The target was a GNAT family N-acetyltransferase from Arsenicicoccus.

Target sequence: MTDVQVTNNPEQHRYEARIDGELAGFAEYQLTDDLAEFTHTEVDPAFEGKGVGSALARYGLDDVREQGTRKVKPTCPFIKGWIERHREYEPLVYGG

Starting minibinder sequence: SSDEEFIKYAKSTAREMMKSLGAPDENSEVFKAYMIFKIALDENPAEAKEAFEEFKEAYEKAKA

A model of the two together, with the target as the first chain:
Amino acid sequence: MTDVQVTNNPEQHRYEARIDGELAGFAEYQLTDDLAEFTHTEVDPAFEGKGVGSALARYGLDDVREQGTRKVKPTCPFIKGWIERHREYEPLVYGG
Amino acid sequence: SSDEEFIKYAKSTAREMMKSLGAPDENSEVFKAYMIFKIALDENPAEAKEAFEEFKEAYEKAKA
């Protein structure tokens, strides 16, 4: 069982996914007062197929929702497609 | 295992097929099918075989 640990790195403006302490991927964002734009998601090829991208999407969207101050603008294709498959997150999407 | 071999084959094959199309538009049917396949592979590999077949169909339409 692969254990993906996601943390927020606000200094680098990204959520980071780690497996056994190794950086496996990240989801970059840009913030305004009322908007969290997810701009780029990258999963290291060595870690593909381990749920890294989905962990980034779920954690990041949950974090934005829990803070309650922002809507999401998913310009990253992976996050955009992920939300289309997890429509419970659609109310969080800006303009959506 | 055969599932691991399928995953490696499908990932590399899908990547090469998309490369051969020359960066299709993100709103195209083939790009959407590719993203559905990649998300399935990441979340639920058991669903990835079906998503891969649907991606291959979309690829053939885009190539034609």

No binding was measured; all structures and outcomes described here were computed predictions.

## Mutant 1: D42N, E47N

Two binder acids, D42 in helix 2 and E47 in helix 3, became neutral amides. Neither had assignable contacts, because the starting design could not be placed reliably on the target. With D42N and E47N, predicted binding dropped. The mutant's placement was also uncertain, so contacts offered no explanation.

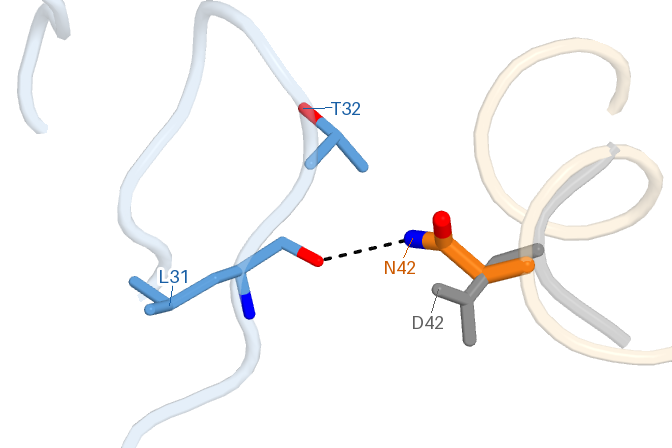
D42N near target L31 and T32, with the old binder overlaid on the new pose (old side chain gray, new side chain orange, target residues blue). Only one of the repeated predictions is pictured each time, with dashes for its possible hydrogen bonds; the description keeps to bonds found in a majority of the models.

## Mutant 2: M35K

M35K put a positive charge in place of a hydrophobic helix 2 residue with no established partner. What it produced was weaker predicted binding than that of the starting design. No dependable binding mode emerged to show why.

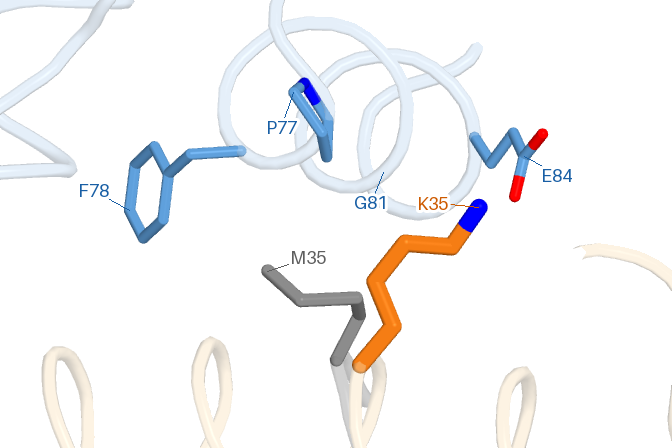
M35K with target P77, F78, G81 and E84.

## Mutant 3: E26F, L41S

E26F made an acidic binder loop residue aromatic, and L41S made a helix 2 leucine small and polar; the original contacts of both were unknown. In this variant, modelled recognition of the target was poorer. The complex remained ill defined, and the starting design stayed the running best.

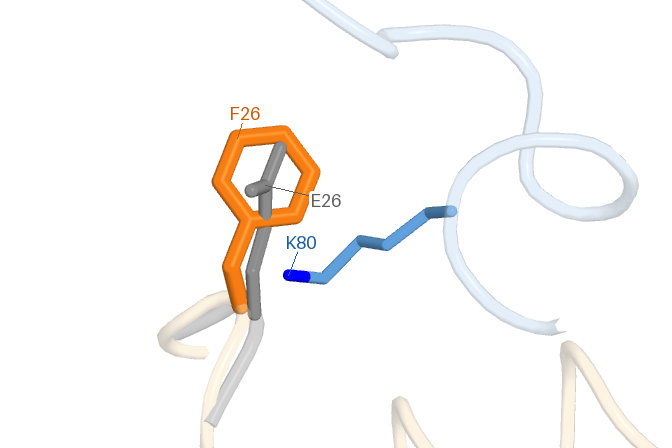
E26F near target K80, with the old binder overlaid on the new pose.

## Mutant 4: K11R, D42P, E43F

K11R preserved a positive charge in helix 1, while D42P and E43F removed adjacent acids from helix 2, all at binder sites without known partners. The binder carrying them was predicted to underperform the running best. Its position was unresolved. Proline may have disturbed the helix, but its effect was not isolated.

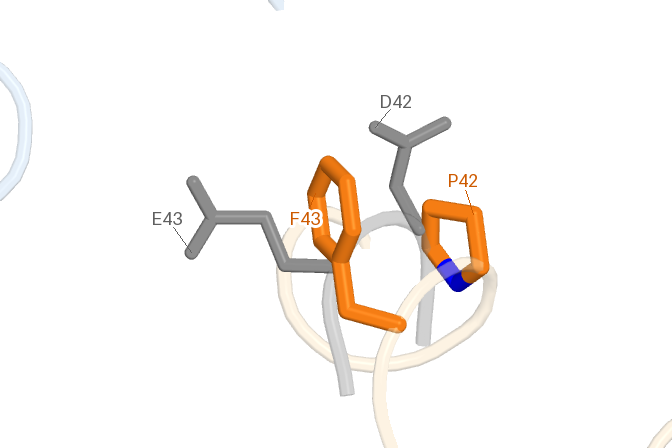
D42P and E43F, with the old binder overlaid on the new pose and no target residue near enough to draw.

## Mutant 5: K11R, I39A, E43I

K11R was combined with two helix 2 mutations: I39A shortened a hydrophobic side chain, and I replaced the acid at 43 (E43I). The original contacts were undetermined. Computed binding to the target fell, and the structure was too uncertain to suggest a cause.

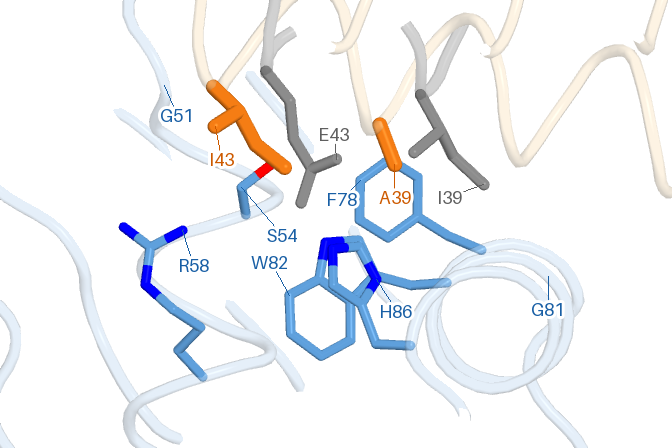
E43I and I39A with target residues including S54, F78, W82 and H86.

## Mutant 6: F31W, D42S, E47P

In helix 2, F31W enlarged a ring and D42S exchanged an acid for a hydroxyl, while E47P put proline into helix 3. None of the old residues had a defined partner. The result was weaker predicted binding, again without an interpretable interface.

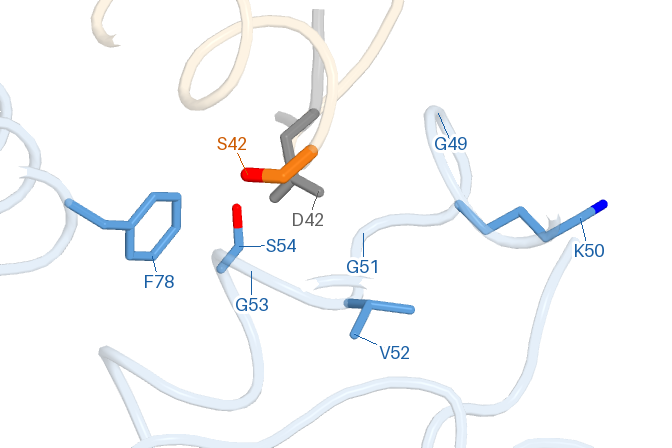
D42S with target G49 through S54 and F78.

## Mutant 7: I39T, D42N

I39T and D42N placed neutral polar side chains at two helix 2 sites whose contacts were unassigned. In this variant, predicted recognition of the target was poorer. No trustworthy arrangement of the two chains was available to explain the decline.

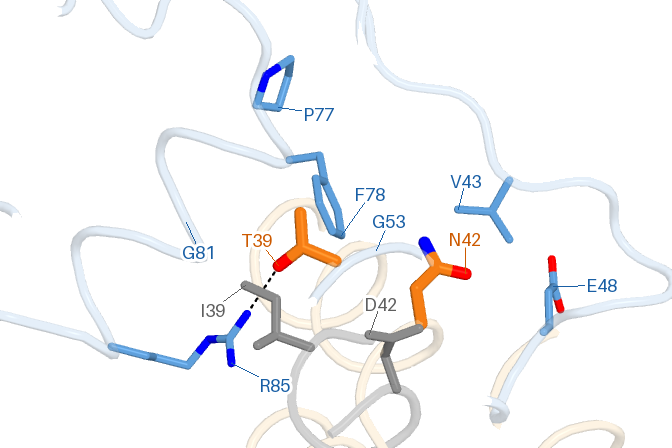
D42N and I39T with target residues including E48, G53, F78 and R85.

## Mutant 8: F31M, M35R, I39P

Three hydrophobic helix 2 residues without established contacts were changed to flexible methionine (F31M), charged arginine (M35R) and helix-breaking proline (I39P). This binder underperformed the running best in modelled binding. Its docking stayed ambiguous, and the starting design was kept.

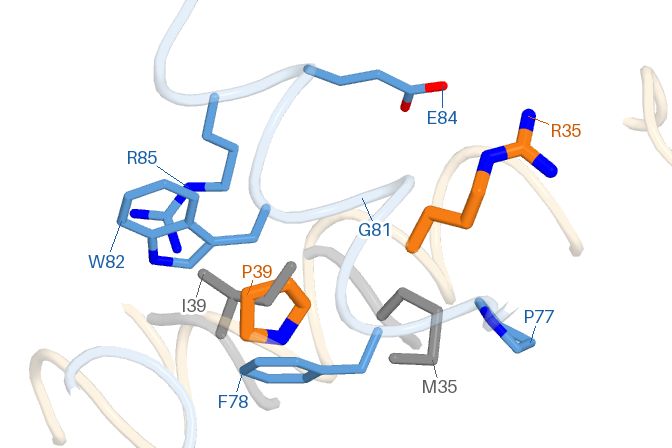
I39P and M35R with target residues including P77, F78, W82 and R85.

## Mutant 9: K11A, K38R

Two binder lysines with no assignable contacts were replaced, by alanine in helix 1 (K11A) and by arginine in helix 2 (K38R). Predicted binding rose sharply, and both mutations were carried forward in a new running best.

The binder now took a well-defined position. Its A11 rested against target E48, while its R38 formed a salt bridge with the same glutamate and lay against target F78. The broad guanidinium group plausibly suited a site offering both an acid and an aromatic ring, and the small alanine may have let helix 1 approach. Neither mutation was tested alone, so the gain belonged to the pair.

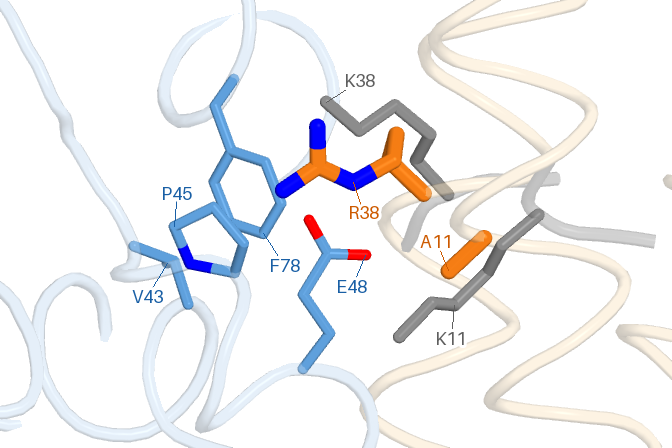
K11A and K38R with target V43, P45, E48 and F78.

## Mutant 10: E43K

E43K reversed the charge of a helix 2 glutamate that had lain against target S54 and hydrogen-bonded to target S54, W82 and H86. What it produced was weaker predicted binding than that of the running best.

The lysine only grazed target S54. Binder D42 shifted its packing from target S54 to G53 and gained a hydrogen bond to the target V52 backbone, while binder R38 lost target F78. Lysine cannot accept hydrogen bonds as a carboxylate does, which probably made it a poor match for this polar site.

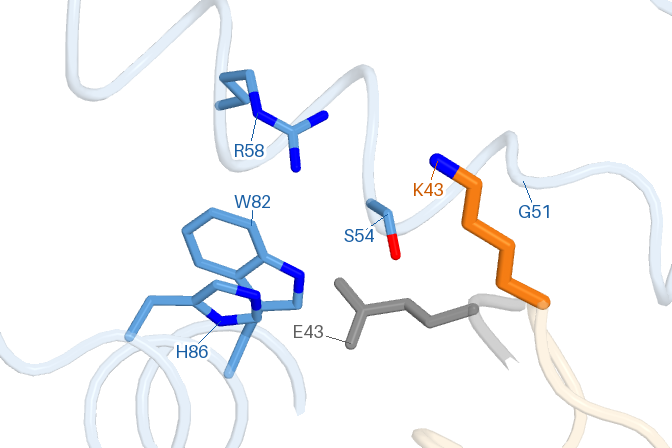
E43K with target G51, S54, R58, W82 and H86.

## Mutant 11: M35K, D42E

M35K and D42E both altered helix 2. Binder M35 had covered target P77 and F78. Binder D42 had nestled against target G51 and S54, hydrogen-bonding to the backbone of target G53 and S54 and to the S54 side chain. In this variant, predicted recognition was far poorer.

The binder no longer docked reliably. A charge on the hydrophobic patch, an acid too long for the backbone site, or both could have been responsible.

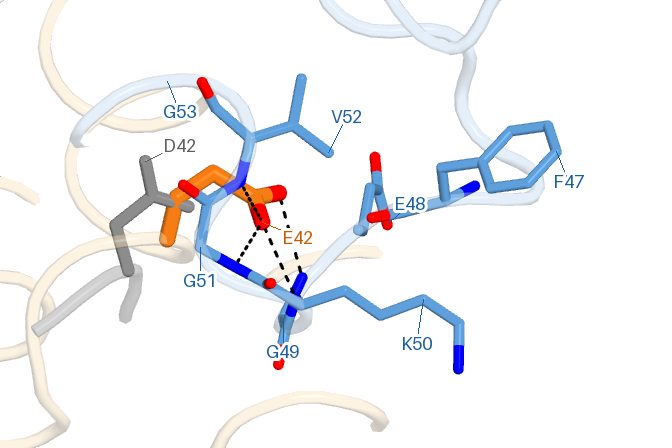
D42E with target F47 through G53.

## Mutant 12: I7T, R15V, R38F

I7T and R15V changed helix 1, and R38F changed helix 2. Binder I7 had touched target G49. Binder R15 and R38 had each formed a salt bridge with target E48 while leaning on target P45 and F78, respectively. The triple mutant fell far short of the running best in predicted binding.

Binder T7 only brushed target E48 and G49, V15 had no persistent partner, and F38 met target E48 without a charge to offer. Losing the salt bridges was a likely cause, although the mutations were not separated.

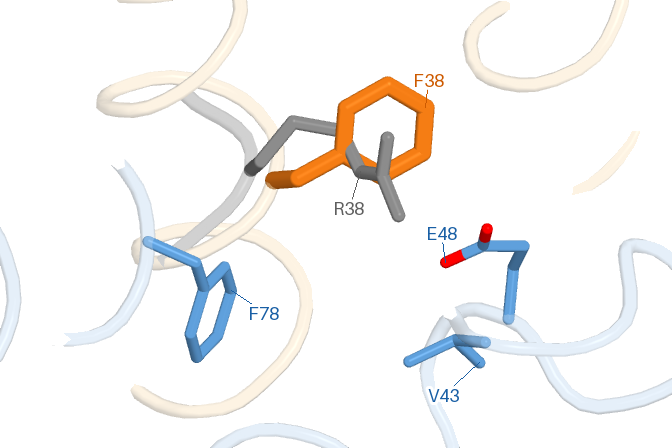
R38F with target V43, E48 and F78.

## Mutant 13: K8E, I39F, E43L

K8E reversed a helix 1 charge that had made no lasting target contact. In helix 2, I39F enlarged a residue seated against target F78, G81, W82 and R85, and E43L removed the acid bonded to target S54, W82 and H86. Modelled binding dropped steeply.

No well-defined complex remained. Phenylalanine may have been too bulky, and leucine could not supply the glutamate's hydrogen bonds, but the share of each mutation was unknown.

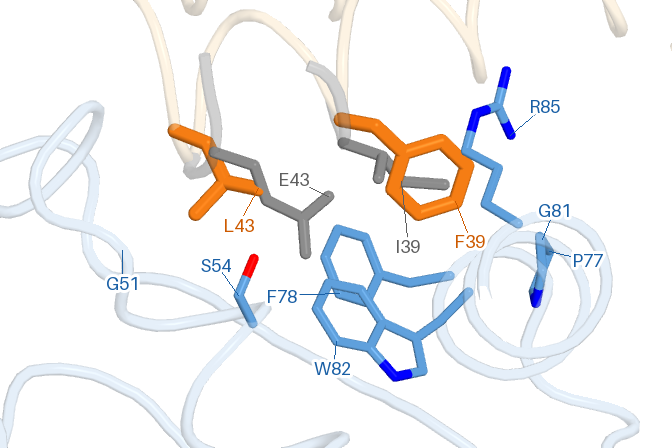
I39F and E43L with target residues including S54, F78, G81 and W82.

## Mutant 14: E26A, E43D, E47N

E26A trimmed a binder loop residue that had touched target P77. E43D shortened the helix 2 acid bonded to target S54, W82 and H86, and E47N neutralized the helix 3 residue salt-bridged to target R85. Together they produced much weaker predicted binding.

Binder A26 and N47 made no stable target contacts. Binder D43 kept the glutamate's hydrogen-bond partners, although its neighbor D42 lost its packing and side-chain hydrogen bond with target S54. The missing contacts with target P77 and R85 may have contributed to the decline.

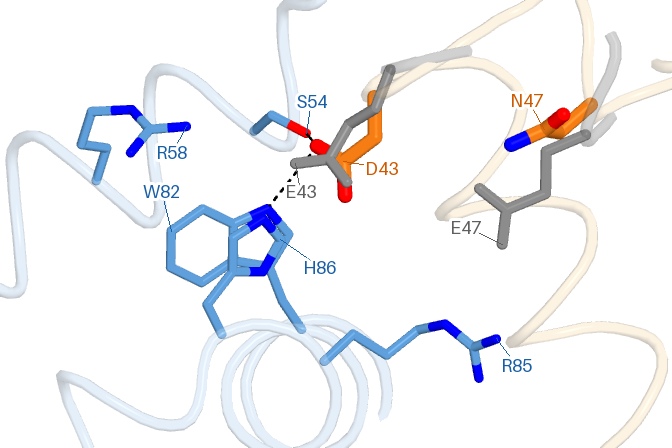
E43D and E47N with target S54, R58, W82, R85 and H86.

## Mutant 15: E43R

E43R substituted a long cation for the helix 2 glutamate that had engaged target S54, W82 and H86. In this variant, computed recognition of the target was far poorer.

The arginine lay against target S54 but formed none of those hydrogen bonds. Binder E26 lost target P77, R38 lost target F78, and D42 lost its packing against target S54. New contacts, from binder I7 to target E48 and from binder D42 to the target G51 and V52 backbone, did not compensate. As with lysine, the site appeared to disfavor a positive group in place of a hydrogen-bond acceptor.

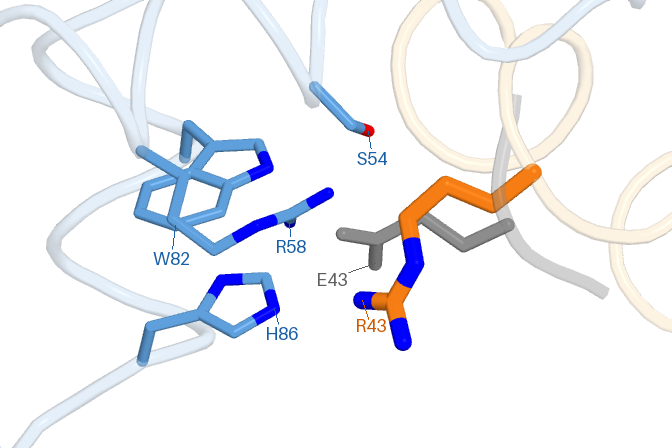
E43R with target S54, R58, W82 and H86.

## Mutant 16: E43D

E43D alone shortened the same partner of target S54, W82 and H86 while preserving its charge. This binder roughly matched the running best in predicted binding, and the mutation was not carried forward.

The aspartate bonded to target S54 and H86 but not W82, and binder D42 lost its bond to the target S54 side chain. The carboxylate thus seemed to matter more than its reach. By inference, the large loss in mutant 14 involved E26A, E47N or both.

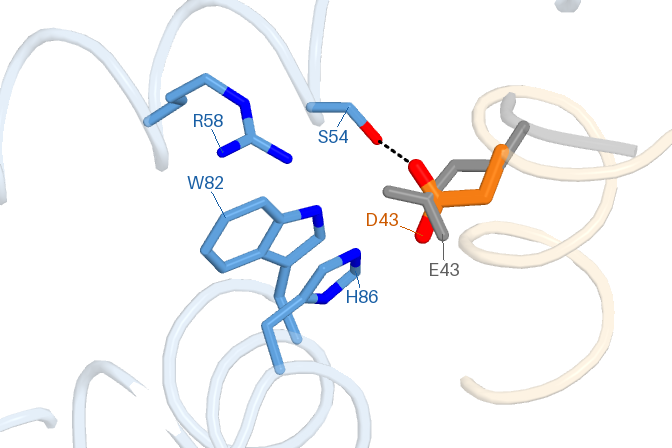
E43D with target S54, R58, W82 and H86.

## Mutant 17: E26D, E43R

E26D shortened the binder loop acid that had rested on target P77, and E43R replaced the helix 2 acid bonded to target S54, W82 and H86. Predicted binding fell sharply. The binder's placement became uncertain, leaving no contacts to interpret. E43R had caused a large loss alone and could have sufficed here, so the effect of E26D remained unclear.

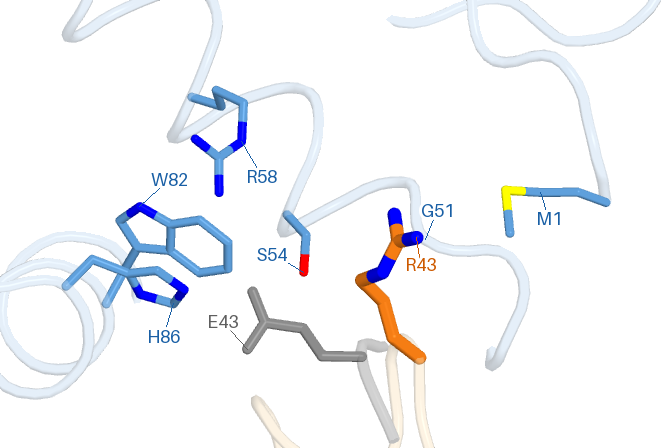
E43R with target residues including S54, R58, W82 and H86.

## Mutant 18: N44D

N44D added a negative charge to the binder loop between helices 2 and 3, where asparagine had made no consistent target contact. What it produced was tighter predicted binding, and it joined K11A and K38R in the running best.

Binder D44 made only glancing contact with target R85. That arginine now lay against binder E43 and no longer against I39, and binder D42 lost its bond to the target S54 side chain. The gain may have come from a more acidic environment around target R85, given how little direct contact D44 made.

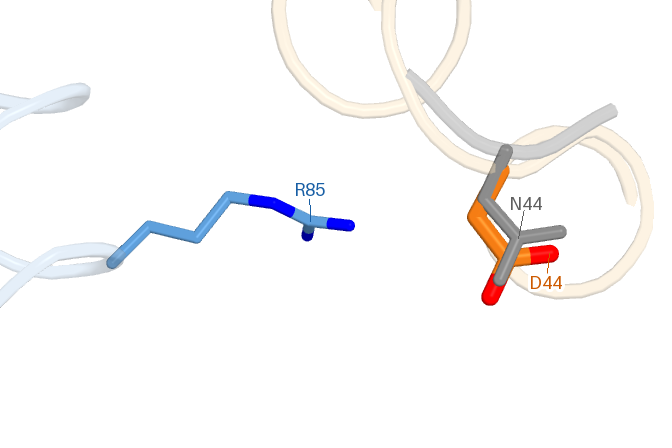
N44D with target R85.

## Mutant 19: K8E, S12K, M17H

In binder helix 1, K8E reversed a charge, S12K added one, and M17H introduced a more polar side chain. S12 had just brushed target E48, while K8 and M17 had no regular target partners. In this variant, predicted recognition was better, and all three mutations were carried forward.

None of the new residues engaged the target persistently, so contacts did not explain the gain. Binder E8 and K12, about a turn apart, might have stabilized the helix by pairing their charges, but no single mutation could be credited.

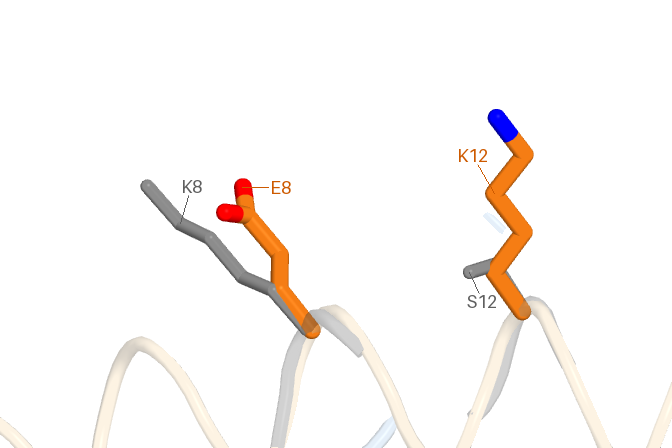
S12K and K8E, with no target residue near enough to draw.

## Final design and the target's preferences

The best design overall was mutant 19, which carried K8E, K11A, S12K, M17H, K38R and N44D and was predicted to bind far better than the start, through a well-defined interface.

Final sequence: SSDEEFIEYAAKTAREHMKSLGAPDENSEVFKAYMIFRIALDEDPAEAKEAFEEFKEAYEKAKA

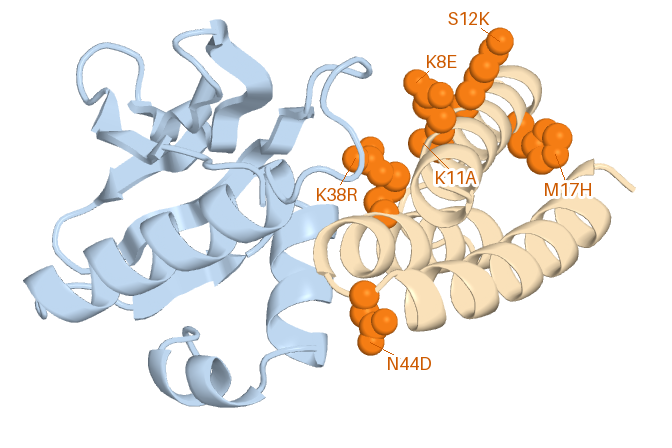
The final complex, with the target pale blue, the binder pale orange and side chains that differ from the start as orange spheres.

The predictions favored a binder that used helix 2 to span acidic, hydrophobic and polar parts of the target. Around target E48, they favored salt-bridging arginines at binder positions 15 and 38, with a small alanine at 11. The target patch of P77, F78, G81 and W82 was met by hydrophobic binder residues F31, M35 and I39. Binder E26 also touched target P77, and binder L41 lay against target G49.

The rest of the modelled interface favored acids. Binder D42 hydrogen-bonded to the backbone of target G51, G53 and S54. Binder E43 engaged target S54, W82, H86 and R85, and aspartate had served about as well when tested there. Binder E47 formed a further salt bridge with target R85, with D44 adding negative charge nearby.

The clearest thing to avoid, according to the predictions, was a positive charge at binder position 43. Combinations that removed both interface arginines, paired lysine at 35 with a longer acid at 42, enlarged 39 while making 43 hydrophobic, or removed the acids at 26 and 47 were also strongly disfavored, although their individual mutations were not tested alone in the docked binder.